Q: The target, a bacterial DUF2283 domain-containing protein, mixes hydrophobic side chains with charged ones and backbone groups that need hydrogen bonds. How can a binder cover the greasy parts without stranding polar groups away from water? The starting point is a 74-residue minibinder.

Target: MQSDRIILNYQREDDILYVSFGQEGRKGVGLNLHANILLRFDRSTGEPLGLTFIDYSKLKMQTTIPLNDFSSTPEELQKTVRQILLAEPVCRFIEIDPHTFRNLAVINPSMEKVIAA

Starting binder: MTVREKVKRQLKRAMKQGAGSTLEFYINYLSDDLAEVVAIFESKKSLQEILFYIPRRDAEEIRELAKELGFREI

A: It approaches with its first helix and its sheet, whose third strand pairs with a target strand. Each round compares one mutation with the incumbent, the best design so far. All structures and outcomes here are computed predictions, with no experiment behind them.

Q: What does L30->P do in the binder's first strand?

A: Predicted binding is about the same, so leucine stays. L30 only grazes target P74, and proline makes no lasting contact. Elsewhere, binder R9 loses its hydrogen bond to target N36, while binder L34 and Y53 pick up target P74 and R43, respectively.

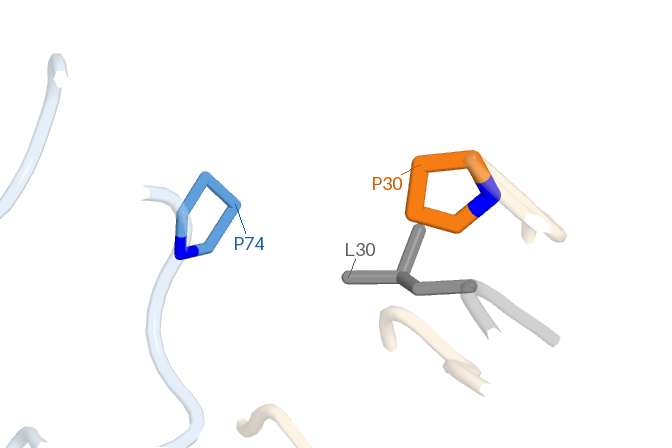
L30->P beside target P74, with the old side chain gray, the new one orange and target residues blue. These views use one predicted model apiece and draw its polar contacts as dashes; only those that persist from model to model count as bonds in the text.

Q: And L51->A, in the third strand?

A: The predicted effect is strongly negative, and L51 is kept. Leucine rests against target V29 while its backbone hydrogen-bonds to target G30. The alanine variant cannot be placed reliably. Since alanine has the same backbone groups, lost side-chain packing is the likely cause.

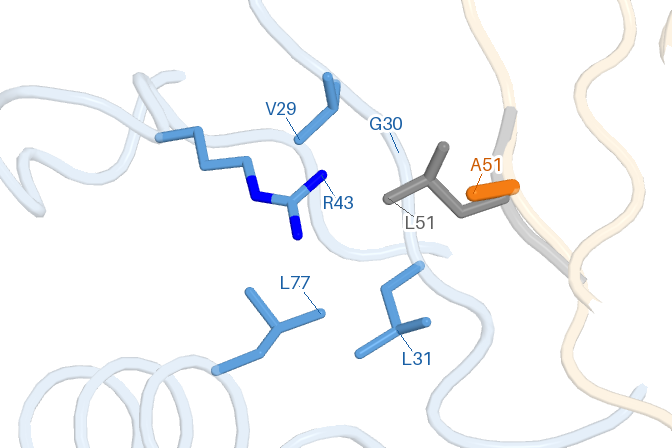
L51->A laid onto the incumbent's pose, with target V29, G30, L31, R43 and L77.

Q: What about Q10->W, in the first helix?

A: It is predicted to boost binding greatly, and this variant becomes the incumbent. Glutamine touches target N32 and hydrogen-bonds to the backbone of target A35. Tryptophan keeps both interactions and spreads over target A35, N36, I37, L38, T52 and I54. Its indole plausibly suits this mixed patch by combining a broad nonpolar face with an NH donor. Nearby helix residues also gain contacts, although binder I50 leaves target L38.

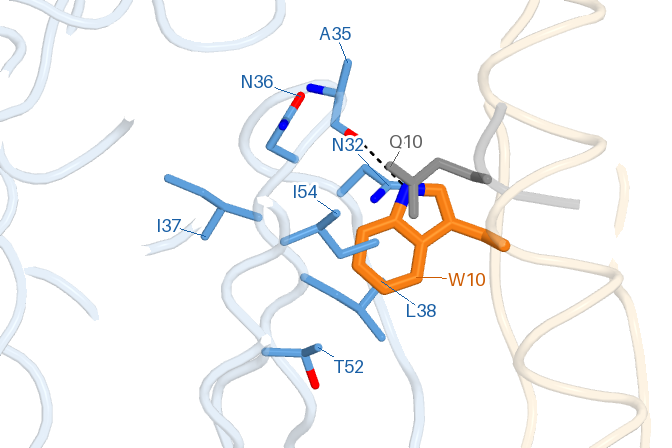
Q10->W among target N32, A35, N36, I37, L38, T52 and I54.

Q: How does E49->R fare in the third strand?

A: It comes out far behind in the prediction and is dropped. E49 pairs through its backbone with target G28 and G30, whereas the arginine variant has no dependable bound arrangement. Backbone bonds alone don't explain this, though the reversed charge may be unwelcome near target K27.

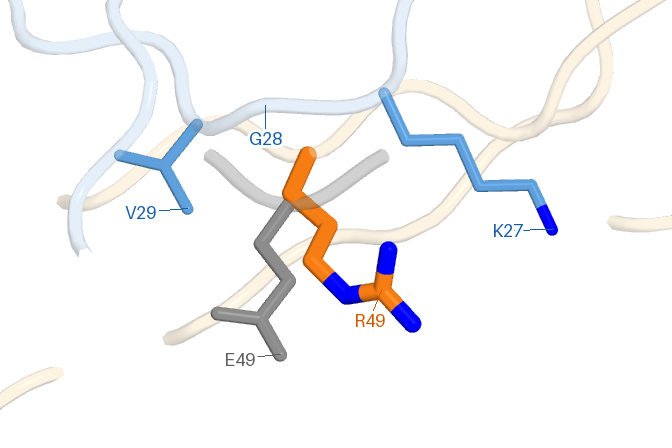
E49->R with target K27, G28 and V29.

Q: What happens with W10->T in the helix?

A: This is predicted to destabilize the complex severely, so W10 remains. Threonine hydrogen-bonds to target N32 but gives up the ring's packing and its bond to target A35. It is probably too short to span the patch.

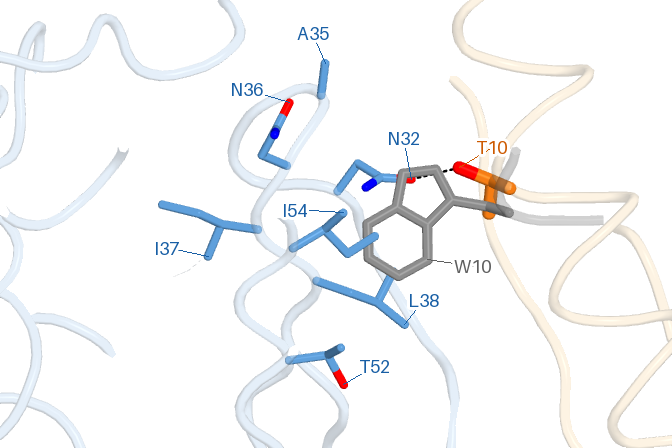
W10->T amid target N32, A35, N36, I37, L38, T52 and I54.

Q: And Q48->R, on the third strand?

A: The predicted effect is negative, and glutamine stays. Q48 hydrogen-bonds to target R40 and to the backbone of target R26 and G28. Arginine loses those bonds and lies against R40, where the two positive charges presumably repel.

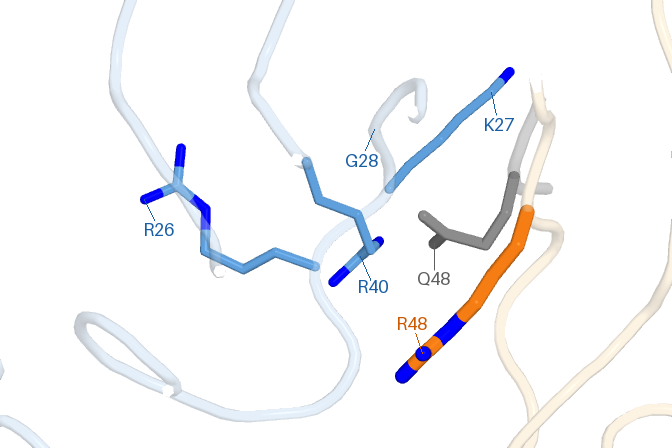
Q48->R near target R26, K27, G28 and R40.

Q: What does M1->Y do at the binder's N-terminus?

A: The prediction is essentially level, leaving the incumbent in place. Either side chain rests on target A35 from this loop, so the ring seems to add nothing useful.

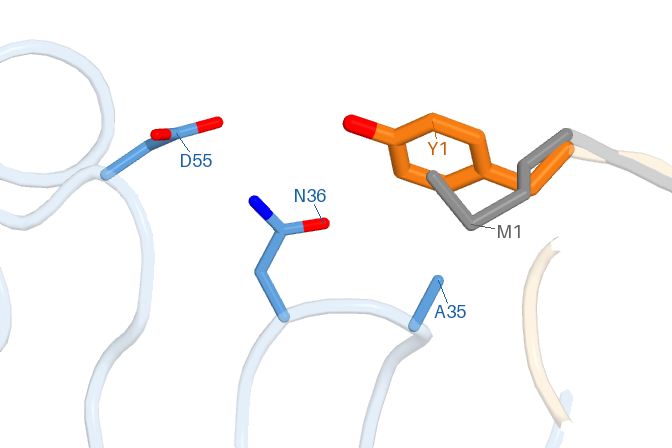
M1->Y with target A35, N36 and D55.

Q: How about F52->E, in the third strand?

A: It is predicted to diminish binding sharply and is set aside. F52 only brushes target N32, yet the variant has no trustworthy placement on the target. That contact doesn't explain the loss. Perhaps phenylalanine supports the binder's own fold in a way a charged residue cannot.

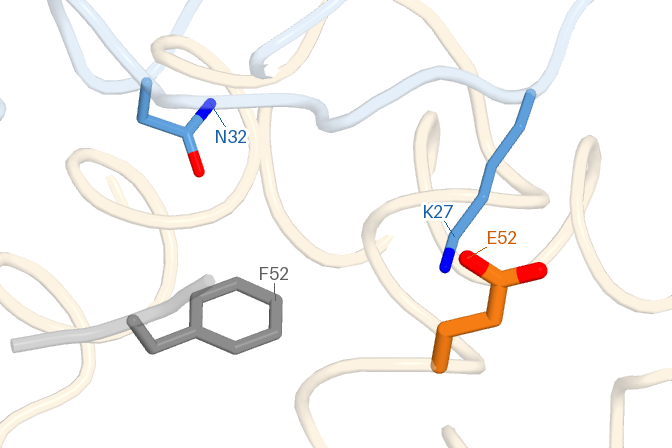
F52->E laid onto the incumbent's pose, with target K27 and N32.

Q: And Y53->I, next along the strand?

A: That variant falls far behind in the prediction, so tyrosine is retained. Y53 lies against target L31, T73, P74 and L77, but with isoleucine the binding geometry is uncertain. Hydrophobicity alone appears insufficient, as a shorter, branched side chain may not fill the space of a flat ring.

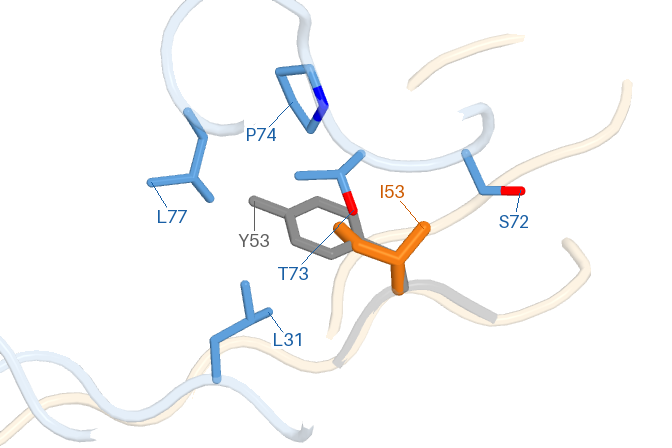
Y53->I laid onto the incumbent's pose, with target L31, S72, T73, P74 and L77.

Q: What comes of R13->V, in the first helix?

A: The predicted effect is strongly positive, and V13 joins W10 in the incumbent. Arginine touches target I16 and I54 and hydrogen-bonds to target Y18, while valine keeps only I54. Meanwhile, binder K16 gains a salt bridge to target D14, and binder Q17 settles against target Y18. A compact nonpolar residue may suit these isoleucines better and leave its neighbours room to engage.

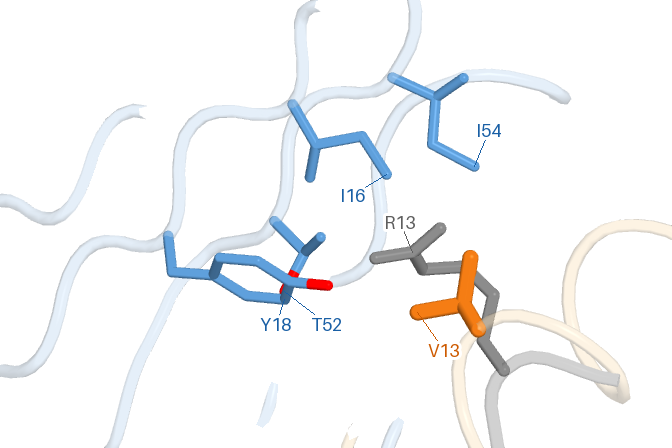
R13->V with target I16, Y18, T52 and I54.

Q: What does the round with Y53->F show?

A: Predicted binding hardly moves, and Y53 stays. Both rings contact target L31, S72, T73, P74 and L77 from the third strand. Together with the isoleucine result, this suggests that the ring matters and the hydroxyl is dispensable.

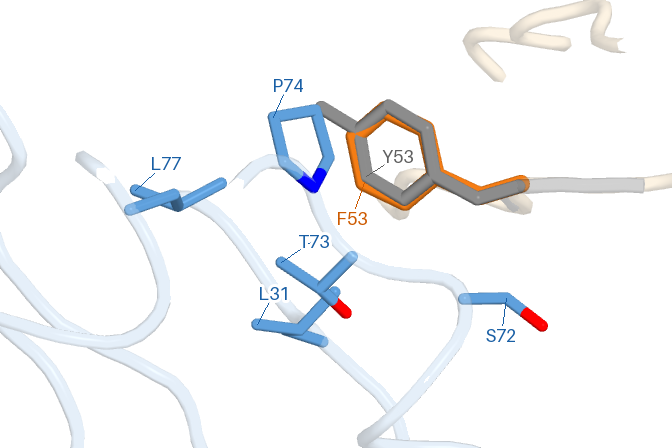
Y53->F against target L31, S72, T73, P74 and L77.

Q: And W10->M, back in the helix?

A: A large loss of binding is predicted, so tryptophan holds its place. Methionine still reaches target N32, N36, L38 and I54, but loses I37, T52 and A35, including the backbone hydrogen bond. A flexible chain without a donor seems a poor substitute for indole.

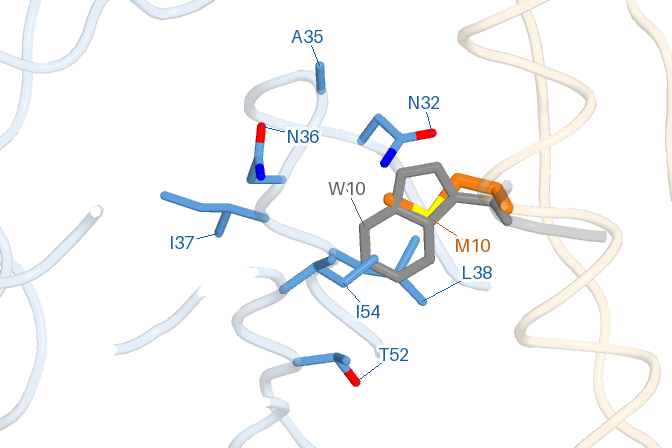
W10->M among target N32, A35, N36, I37, L38, T52 and I54.

Q: How does G18->Y do in the loop after that helix?

A: It comes out ahead in the prediction and is carried forward with W10 and V13. Glycine has no persistent contact, and the new tyrosine only skims target R40. Binder V13 shifts from target I54 to I16, binder L47 gains target K27, and binder K44 loses its salt bridge to target E24. The contacts offer no clear explanation, so the benefit may be indirect, perhaps through the loop's shape.

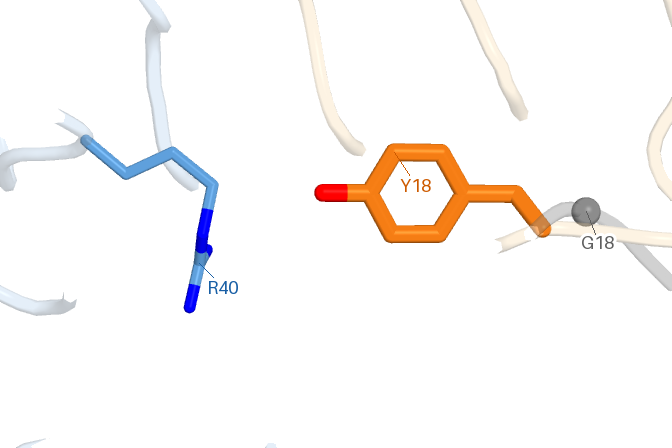
The binder's G18->Y beside target R40.

Q: What about E36->V, in the second strand?

A: The predicted effect is neutral, and E36 is kept. In the incumbent, glutamate scarcely reaches target R43, and valine has no stable partner on the target. There seems to be little to lose here.

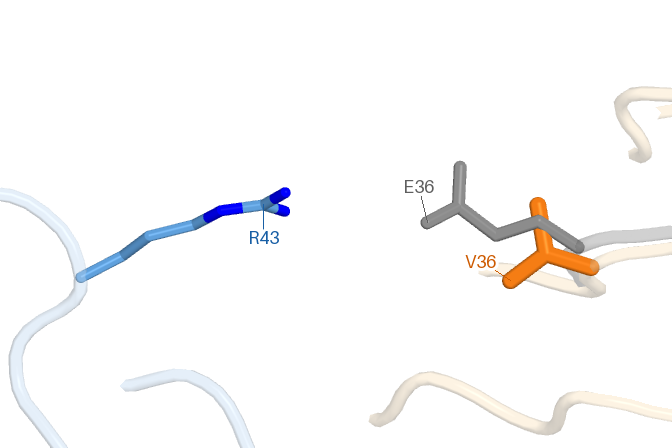
E36->V near target R43.

Q: And W10->H in the helix?

A: Histidine is predicted to diminish binding and is not adopted. It keeps the hydrogen bond to target A35, adds one to N32, and touches both along with N36. However, it misses target I37, L38, T52 and I54. The smaller ring apparently satisfies the polar side of the patch without covering the hydrophobic side.

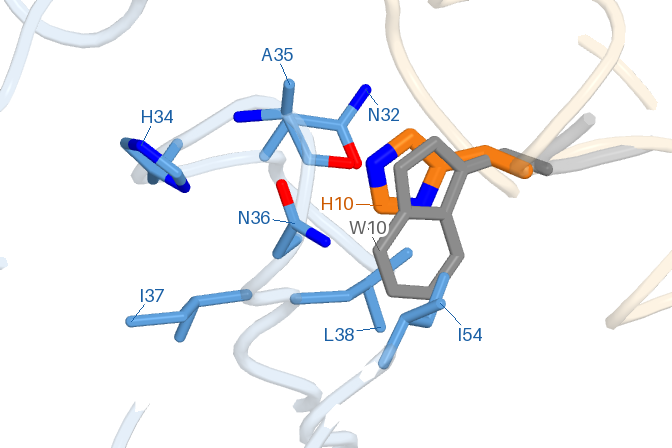
W10->H with target N32, H34, A35, N36, I37, L38 and I54.

Q: What does Q17->L do further along the helix?

A: It roughly ties with the incumbent in the prediction, so Q17 remains. Both side chains lean on target Y18, suggesting that this contact doesn't need the amide. Binder V13 also loses touch with target I16.

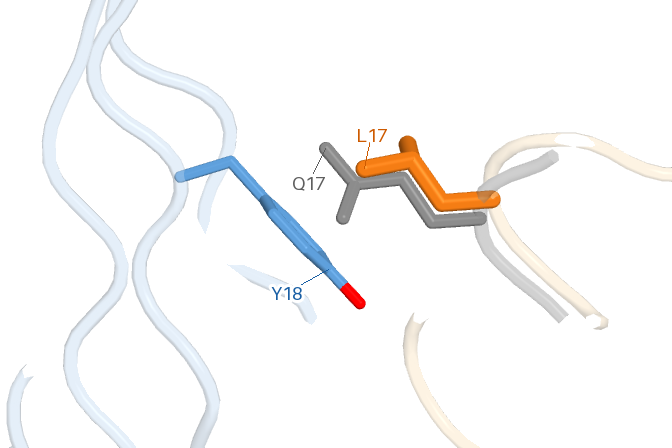
Q17->L beside target Y18.

Q: How does L47->F fare in the third strand?

A: No real change in binding is predicted, and leucine stays. Each residue lies against target K27 and pairs through its backbone with target G28, so the larger ring finds no new partner.

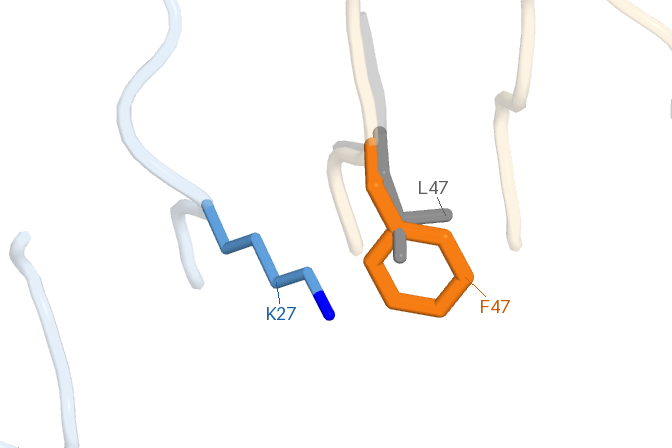
L47->F beside target K27.

Q: Which design is best overall?

A: The one carrying Q10->W/R13->V/G18->Y, which comes out far ahead of the start in the prediction and has a confidently modelled interface.

Its sequence: MTVREKVKRWLKVAMKQYAGSTLEFYINYLSDDLAEVVAIFESKKSLQEILFYIPRRDAEEIRELAKELGFREI

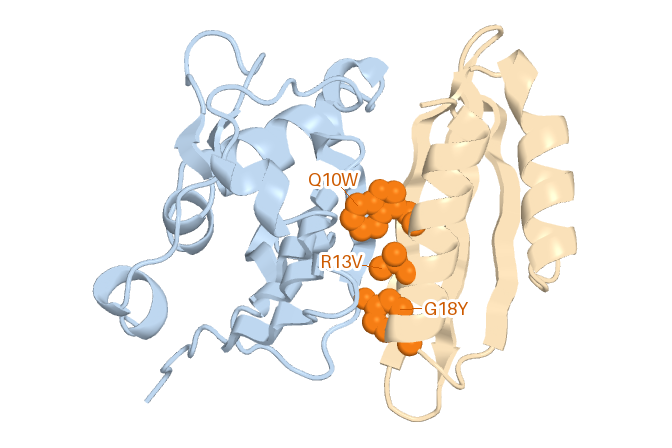
The whole final complex, with the target pale blue, the binder pale orange and side chains that differ from the start as orange spheres.

Q: So what does this target want from a binder?

A: On the binder's helix, the predictions favor tryptophan at position 10, which both hydrogen-bonds to target A35 and covers the patch around target L38 and I54. Glutamine, threonine, methionine and histidine each appear to do only part of that job. Compact, nonpolar valine is preferred to arginine at 13, and tyrosine to glycine at loop position 18. Around them, binder K6 and K16 form salt bridges with target D69 and D14, although neither is varied here.

On the third strand, the predictions favor backbone pairing with target G28 and G30, supported by a neutral hydrogen-bonding glutamine at 48, leucine at 51 and an aromatic ring at 53. They argue against arginine at 48 or 49, alanine at 51, glutamate at 52 and isoleucine at 53. The mutations tried at binder positions 1, 17, 30, 36 and 47 make little predicted difference.